# Antibody recognition of a lysine-centred site on an OsmC family peroxiredoxin

A lysine near the end of a helix marks this site on an OsmC family peroxiredoxin from Synechococcaceae, and both chains of an antibody Fv converge on it. All structures and outcomes described here are computational predictions, untested by experiment.

Target sequence: MSERTFRFRLRSSHRPPERNTTDLVVEFLSDSGLWEPQQLSLTMPGFRIYLISLLLCQHFYLVANAREKAIPLQEVQADFNVTTSSDWIIASVEGNFGIRLDPGAAPSEDAIAYMQERMKLCPISRNLPETVAKSISLNNLG

Starting Fv: VH: EVKLQESGPSLVKPSQTLSLTCSVTGDSVKNNALSWIRQFPGNRLEYMGFVTSETGKRYNPSLKSRISITRDTSKNQYYLDLNSVTTEDTAVYYCANLSLDYWGQGTTVTVSS VL: DIELTQSPATLSVTPGNSVSISCRASQSVSDEDGVNLLFWYQQKSHESPRLLIKYASTLVSGIPSRFSGSGSGTDFTLSINSVETEDLAVYFCQQDRSYPETFGGGTKLEIK

Backbone model:
């Protein structure tokens, strides 16, 4: 057992005028291959809570910065993958976010780059050691 | 590698509409977001507004009733219209990307009768 | 609007000496997670502004290491160690915490 993998997915909805997060679901891929909805509780493994909080931190920054630049966000989907060493040391964090905008809207490449940069500034992401391979991608789902 | 260039009249009479164009060129510049900023005599900078999509626009409240920012993505051009100008609108007008990390050269507009 | 007040308005310095420029915000430009949405620009005569420092303290790639930024909340400082003659410019702070984005009034750095 040299490397461990933790996989999550997320979806959320956003409606005008405030575009606040609604219908938020986070799922974890179990050892049996089933996607299990997550509800935070004090009895969860602490590392699971830590990884969920990292995903939610990036998601919050995406939503907040989209609102600040009047990007008409309708839906977010994300695949979130973390690898660790056998000793539970985080080696890589990969967030692949997709957004859906109001019909007829298309975000510019600059707006996408702006949001991607801002997502990296979330407190949990910026506290990851420099040795952690970290990537965040953001794409328009159409 | 991305290049922003402002164009338009250098002299506009009071009460007229100031119309400026920002042309975006360079590699992979399709559908860029854009900001307009102006610099008054004496160096003061004022953020005017931005456009990020056909519905994603926001204007400085001080200009809200007079300003319109639009774009033509087929031409990679962005437009600033400022209505009912006065001599206090005399400034250098810049376009810049959303993050304000690269700016156009600026175009000087004088409002005078 | 968040008002940014820079001081001093003008500095005169001999090359090789160091300077500090202050930017004070009328309210915090830090977000609830402590990110400072404060930026520093250099504008040389007849040029457009050039970004030097983002997020109060992060040096932009390609900017000389003699430039640095510090501060949080409402009080920020741009420092130039060992000023060079090409640093003759007006320097501006800018905030992106609250719309509309605003700029400080500028600090003119003169080289003796």
């Amino acid at each position: 057992m040299s490397e461990r993998t933790f996989r999550f997915r997320l979806r959320s909805s956003h409606r005008p005028p405030e575009r606040n997060t609604t219908d938020l679901v986070v799922e974890f891929l179990s050892d049996s291959g089933l996607w299990e909805p997550q509800q935070l509780s004090l009895t969860m493994p602490g590392f699971r809570i830590y990884l969920i909080s990292l995903l939610l931190c990036q998601h919050f920054y995406l939503v907040a910065n989209a609102r600040e630049k009047a990007i008409p966000l309708q839906e977010v989907q994300a695949d979130f993958n973390v690898t660790t060493s056998s000793d539970w040391i985080i080696a890589s964090v990969e967030g692949n976010f997709g957004i859906r905008l109001d019909p007829g809207a298309a975000p510019s490449e600059d707006a996408i780059a702006y949001m991607q940069e801002r997502m990296k500034l979330c407190p949990i992401s910026r506290n990851l050691p420099e040795t952690v391979a970290k990537s965040i991608s953001l794409n328009n789902l159409g | 590698e991305v290049k922003l260039q402002e164009s338009g009249p250098s002299l506009v009479k009071p009460s007229q509409t100031l119309s400026l164009t920002c042309s975006v060129t360079g590699d992979s510049v399709k559908n860029n977001a854009l900001s307009w900023i102006r610099q008054f005599p004496g160096n003061r900078l004022e953020y005017m507004g931005f456009v990020t999509s056909e519905t994603g626009k926001r204007y400085n409240p001080s200009l809200k009733s007079r300003i319109s920012i639009t774009r033509d993505t087929s031409k990679n051009q962005y437009y600033l219209d400022l209505n009912s100008v006065t001599t206090e609108d005399t400034a250098v007008y810049y376009c810049a990307n959303l993050s304000l990390d690269y700016w156009g050269q600026g175009t000087t507009v004088t409002v005078s009768s | 609007d968040i008002e940014l007040t820079q001081s001093p308005a003008t500095l005169s310095v001999t090359p090789g000496n160091s300077v500090s420029i202050s930017c004070r915000a009328s309210q915090s430009v830090s977000d609830e997670d402590g990110v400072n949405l404060l930026f520093w620009y250099q504008q040389k005569s007849h040029e457009s502004p050039r970004l030097l420092i983002k997020y109060a303290s992060t040096l932009v790639s390609g900017i000389p290491s003699r430039f640095s930024g510090s501060g949080s909340g409402t009080d920020f400082t741009l420092s130039i160690n060992s000023v060079e003659t090409e640093d003759l410019a007006v320097y501006f702070c800018q905030q992106d915490r609250s719309y509309p984005e605003t700029f400080g009034g500028g600090t003119k750095l003169e080289i003796k």

Numbering is sequential along each chain. Antibody residues carry the prefix VH or VL; all others belong to the target. Initially, Lys69 lies against VH Phe50 and VH Leu98 and forms salt bridges with VL Asp96 and VL Glu101. VH also reaches Ser108 and Asp110, while VL covers Tyr61 and the stretch from Glu117 to Pro123. Each step is compared with the parent, the best design up to that point.

## 1. VH N31S

VH N31S, in CDR-H1, leaves predicted binding essentially unchanged. The backbone hydrogen bond from VH Asn31 to Ser108 gives way to glancing contact with Ser108 and Asp110. VH Asn32 now rests against Ser108, which may compensate. The parent is retained.

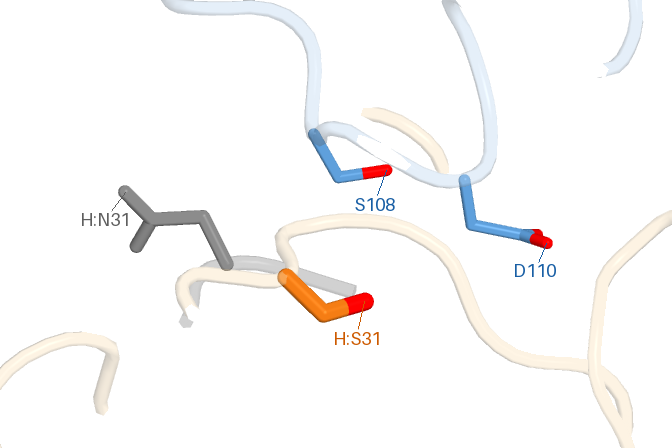
VH N31S beside Ser108 and Asp110, with the old side chain in gray, the new one in orange and target residues in blue. Here and below, any dashes link polar atoms that lie close in one sampled model; the text goes by what most predictions agree on, which may be fewer bonds.

## 2. VH G56S

With VH G56S, the Fv is less likely to bind, by the model. VH Gly56 in CDR-H2 only grazes Ala70, yet the serine variant cannot be placed reliably on the target and is discarded. The position may lack room for a side chain, or need a backbone conformation that favors glycine.

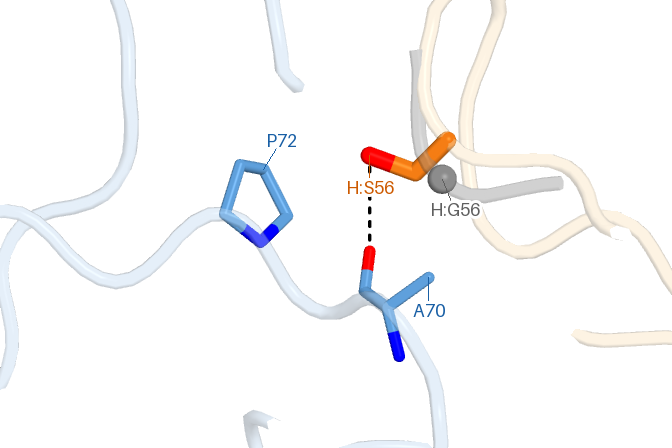
VH G56S near Ala70 and Pro72.

## 3. VH F50D

VH F50D brings a predicted loss and is rejected. The CDR-H2 phenylalanine lies against Lys69 and Ala70, whereas the aspartate variant has no dependable binding geometry. An acid might seem a natural partner for lysine, but Lys69 already has acidic partners in VL, and a further charge here is probably costly to bury.

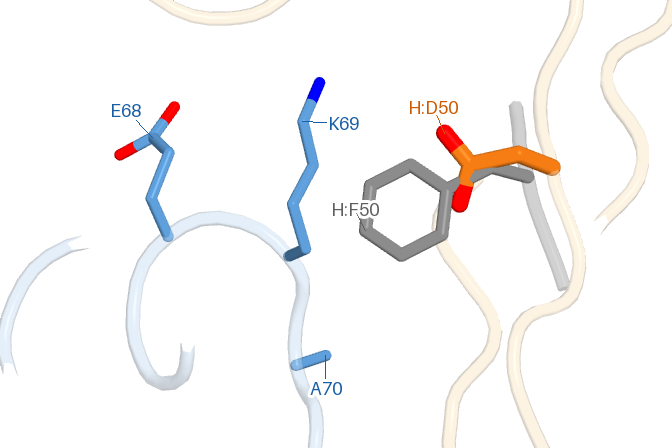
VH F50D with Glu68, Lys69 and Ala70.

## 4. VL Y55T

The modelled interface deteriorates with VL Y55T. This CDR-L2 tyrosine spreads across Glu117, Arg118 and Leu121 and hydrogen-bonds to Arg118. With threonine the complex becomes uncertain, presumably because the short side chain cannot span that helical surface. Tyrosine stays.

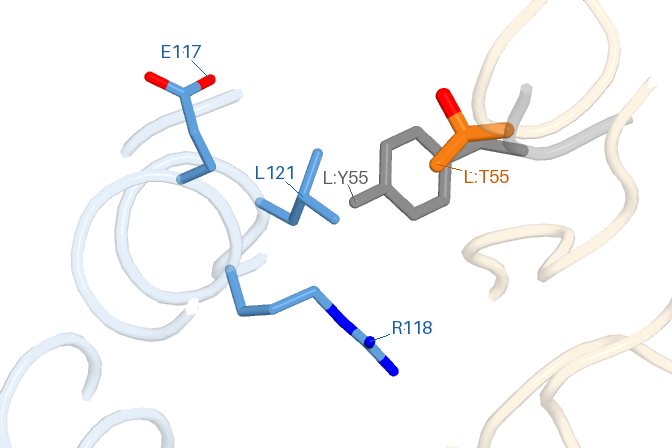
VL Y55T facing Glu117, Arg118 and Leu121.

## 5. VL D96T

VL D96T is expected to reduce affinity. The CDR-L3 aspartate forms salt bridges with Lys69 and Arg118, joining separate helices of the site. Neutral threonine cannot balance these positive charges, a plausible reason why no reliable arrangement emerges. The mutation is dropped.

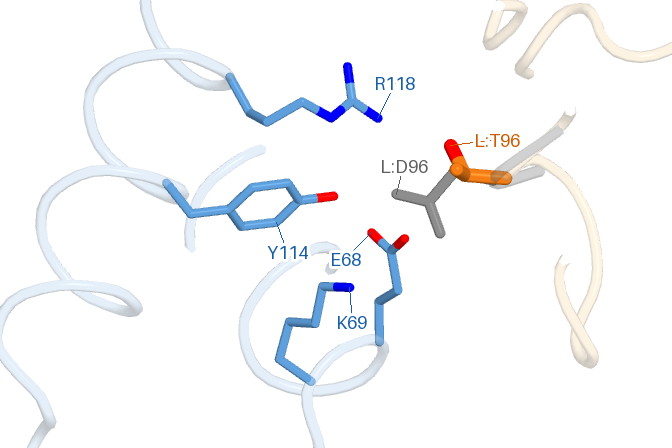
VL D96T among Glu68, Lys69, Tyr114 and Arg118.

## 6. VH Y102S

For VH Y102S, the model indicates neither gain nor loss. Neither side chain at this CDR-H3 position makes persistent contact with the target, so the exchange has little to disturb. The parent keeps its tyrosine.

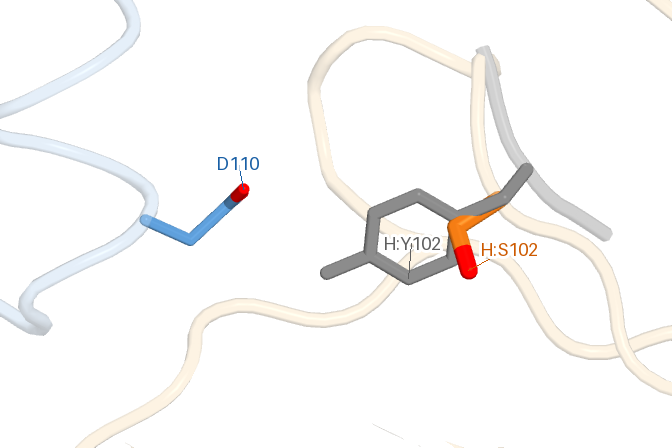
VH Y102S in relation to Asp110.

## 7. VH G56A

A predicted loss follows VH G56A. The light contact between VH Gly56 and Ala70 is replaced by an unresolved binding mode, as it was with serine. Since even a methyl group is unfavorable, the serine hydroxyl is unlikely to be the sole difficulty. Glycine remains.

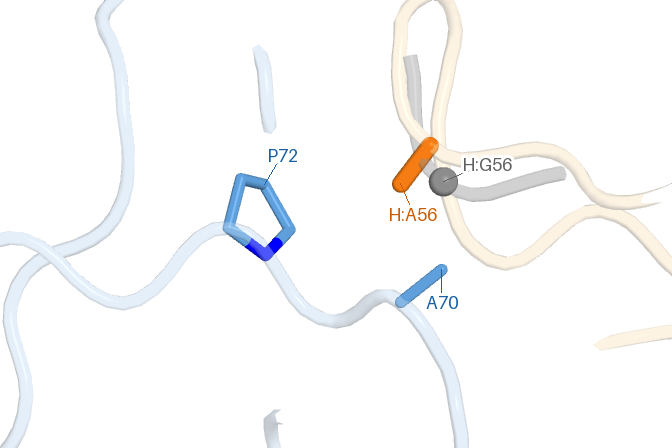
VH G56A near Ala70 and Pro72.

## 8. VH N32I

VH N32I is expected to enhance affinity and becomes the new parent. Like asparagine, the isoleucine only brushes Ser108 and Asp110; the changes lie with its neighbors. VH Asn31 now leans on Glu109 and makes a backbone-to-backbone hydrogen bond with Asp110, to which the VH Ala33 backbone also bonds. Meanwhile, VH Phe50 loses contact with Ala70, and VH Leu98 its backbone bond to Asp110. The branched, nonpolar side chain may act indirectly, settling CDR-H1 against the start of the target helix.

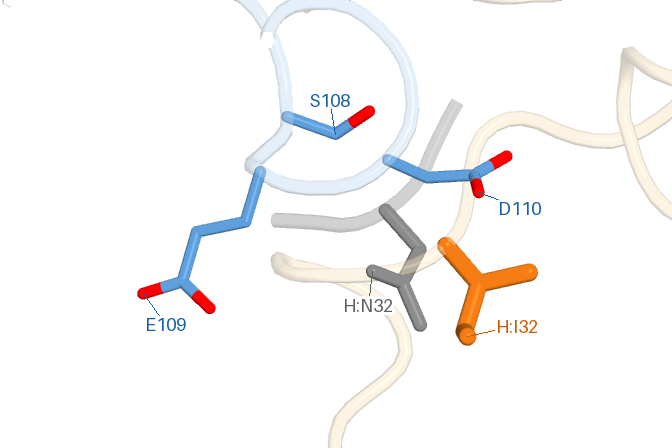
VH N32I beside Ser108, Glu109 and Asp110.

## 9. VH L98K and VL D33R/Y55H

Combining VH L98K with VL D33R/Y55H produces a large predicted loss. In the parent, VH Leu98 contacts Lys69 and Tyr114, VL Asp33 lies against Tyr61 and Pro123, and VL Tyr55 covers Arg118 and Leu121 while hydrogen-bonding to Glu117. The variant has no credible placement. Added positive charge near Lys69 and a smaller ring over Arg118 could both contribute, but the effects cannot be separated. None of the mutations is kept.

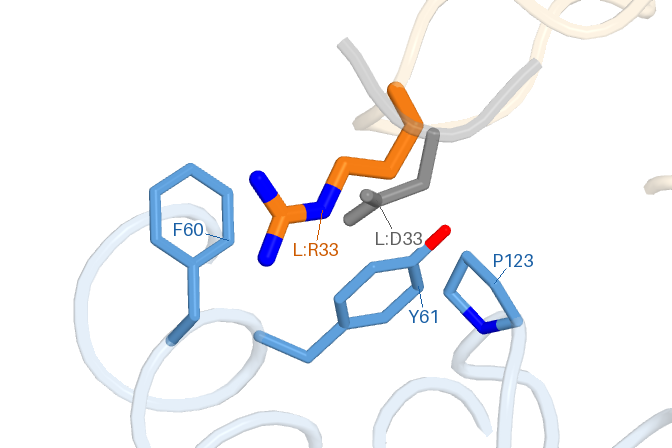
VL D33R with Phe60, Tyr61 and Pro123.

## 10. VL D33N/L37Y/Y99S

With VL D33N/L37Y/Y99S, the modelled interface improves, and all three mutations are carried forward. In CDR-L1, VL Asn33 keeps the contact with Pro123 and hydrogen-bonds to Tyr61, against which the parent's aspartate simply rests. VL Tyr37 takes over the leucine's contact with Arg118, offering an aromatic face of the kind that often suits arginine. In CDR-L3, VL Ser99 comes just within reach of Glu68, where the tyrosine had no stable partner. VH Phe50 also regains Ala70. The gain belongs to the set, as no mutation is tested alone.

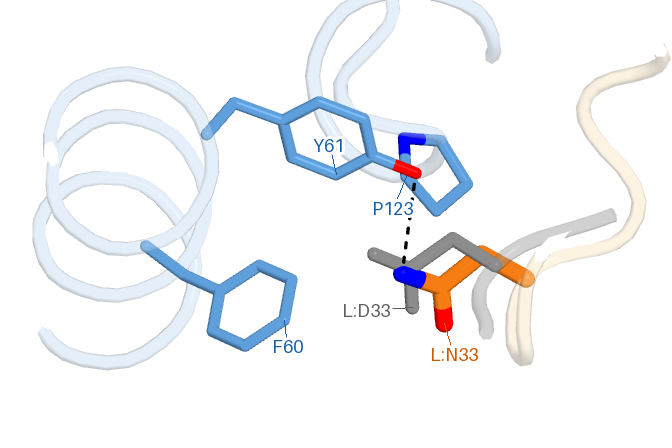
VL D33N with Phe60, Tyr61 and Pro123.

## 11. VH F50Q

VH F50Q is about neutral for predicted affinity and is not adopted. Glutamine trades the ring's contacts with Lys69 and Ala70 for a hydrogen bond to the Lys69 backbone, which VH Thr52 gives up. VH Arg58 picks up Ala70 and VL Tyr55 engages Glu117, while VH Ala33 loses its close fit with Asp110. These exchanges apparently cancel, suggesting that an aromatic ring is dispensable here.

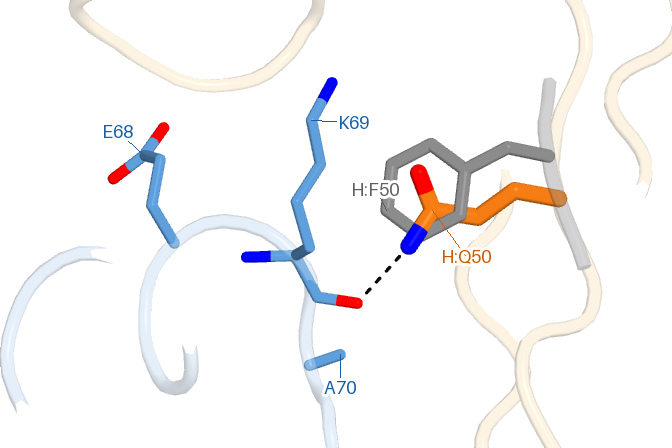
VH F50Q with Glu68, Lys69 and Ala70.

## 12. VH F50L

A predicted gain accompanies VH F50L, which passes into the parent. Leucine keeps the contact with Lys69 but releases Ala70. Hydrogen bonds appear from VL Tyr55 to Glu117 and from the VL Ser99 backbone to Glu68. Against this, VH Thr52 and VH Arg58 lose bonds to the backbones of Lys69 and Arg67, respectively, VH Ala33 fits less closely against Asp110, and VH Arg58 approaches the like-charged Lys69. This mixed balance does not clearly explain the gain, although a smaller nonpolar group may fit the lysine's hydrocarbon stem better.

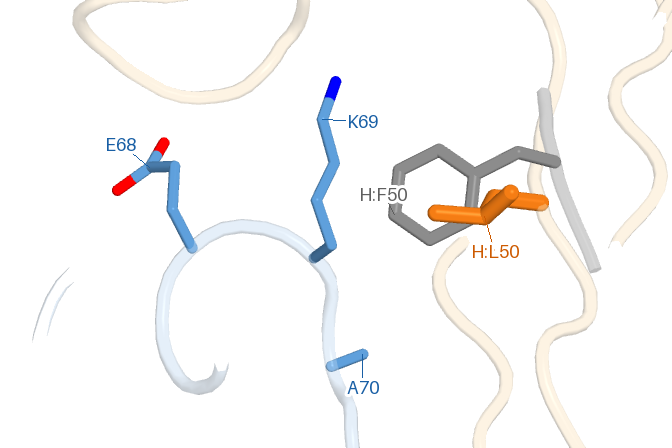
VH F50L with Glu68, Lys69 and Ala70.

## 13. VH L50Y

VH L50Y makes the Fv far less likely to bind, by the model, so leucine stays. Tyrosine preserves the Lys69 contact and adds a hydrogen bond to the Glu68 backbone. CDR-H2 also gains contacts with Ala70, Ala105 and Ser108, and VH Arg58 withdraws from Lys69, although VL Tyr55 loses its bond to Glu117. The contacts do not account for so large a loss; the bulkier ring may shift the Fv into a poorer overall fit.

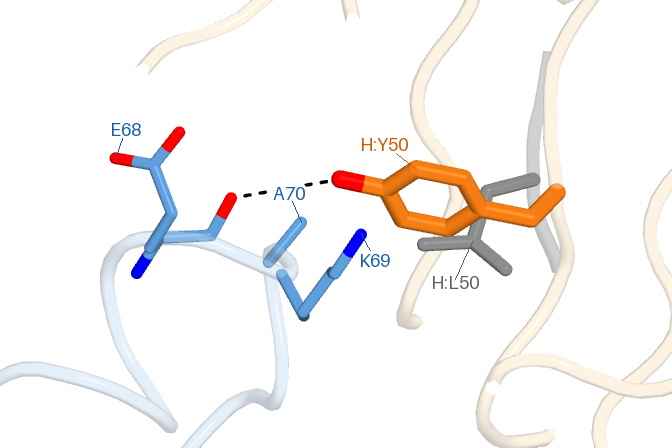
VH L50Y with Glu68, Lys69 and Ala70.

## 14. VH L50I

Predicted binding holds steady with VH L50I. Isoleucine only skims Lys69, but VH Leu98 gains contact with Ala111 and a backbone bond to Asp110, and VL Ser99 gains a hydrogen bond to Glu68. In exchange, VH Asn31 loses its backbone bond with Glu109, and VH Tyr102 loses a hydrogen bond that it now makes to Asp110 in the parent. Either aliphatic isomer seems acceptable, and leucine is retained.

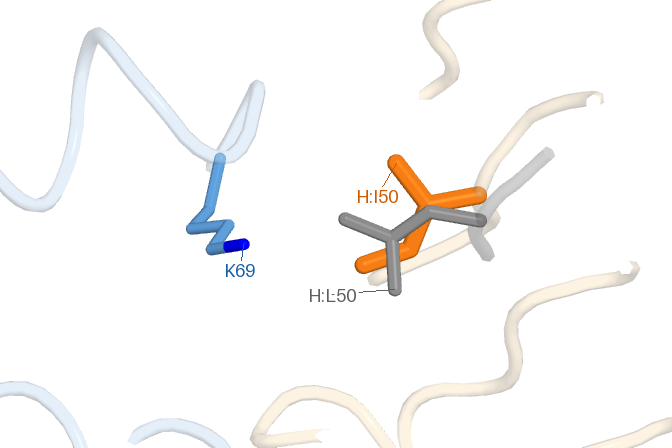
VH L50I beside Lys69.

## 15. VH Y102F and VL D31E/Y37H

The modelled interface deteriorates sharply under VH Y102F and VL D31E/Y37H. The parent has hydrogen bonds from VH Tyr102 to Asp110 and from VL Asp31 to Tyr61, with VL Tyr37 against Arg118. The mutations respectively remove a hydroxyl, lengthen an acid and shrink a ring, and no trustworthy complex results. Each looks conservative, and their individual shares in the loss are unknown. The set is rejected.

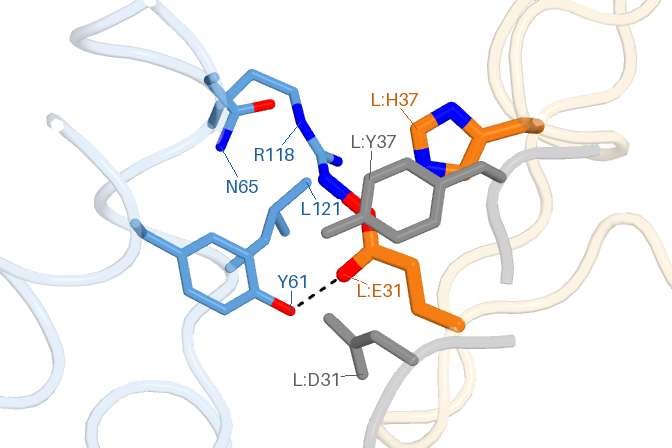
VL D31E/Y37H with Tyr61, Asn65, Arg118 and Leu121.

## The resulting Fv and the preferences of the site

The best design comes from step 12 and carries VH N32I/F50L and VL D33N/L37Y/Y99S. Its interface is modelled with confidence and represents a large predicted gain over the starting Fv.

Final Fv: VH: EVKLQESGPSLVKPSQTLSLTCSVTGDSVKNIALSWIRQFPGNRLEYMGLVTSETGKRYNPSLKSRISITRDTSKNQYYLDLNSVTTEDTAVYYCANLSLDYWGQGTTVTVSS VL: DIELTQSPATLSVTPGNSVSISCRASQSVSDENGVNYLFWYQQKSHESPRLLIKYASTLVSGIPSRFSGSGSGTDFTLSINSVETEDLAVYFCQQDRSSPETFGGGTKLEIK

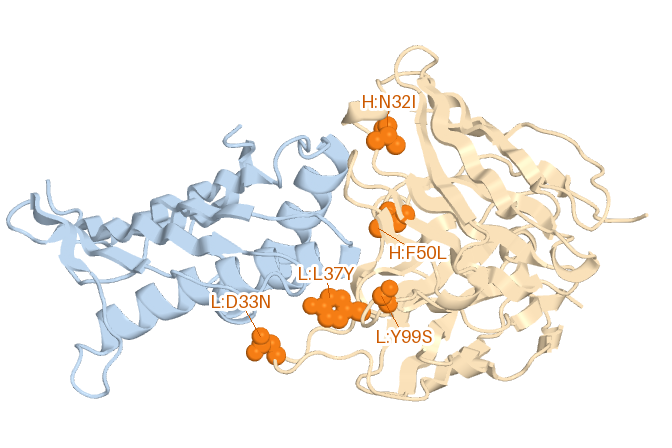
The final complex, with the target in pale blue, the Fv in pale orange and side chains that differ from the start as orange spheres.

The predictions favor a binder that meets the charge of Lys69 with acids, at VL Asp96 and VL Glu101, and its stem with nonpolar groups, at VH Leu50 and VH Leu98. VH position 50 does best with a medium-sized aliphatic residue. Arg118 shares VL Asp96 and is covered by VL Tyr37 and VL Tyr55, the latter also reaching Leu121 and joining VL Lys54 at Glu117. Short polar side chains, VL Asp31 and VL Asn33, serve Tyr61. Glu109 and Asp110 are held largely by the CDR-H1 backbone, apparently helped by isoleucine at VH position 32.

The predictions disfavor aspartate or tyrosine at VH position 50, even small replacements for VH Gly56, and threonine in place of VL Tyr55 or VL Asp96. More tentatively, since the evidence comes from combined mutations, they argue against basic residues at VH position 98 and VL position 33, and against histidine replacing the tyrosines over Arg118.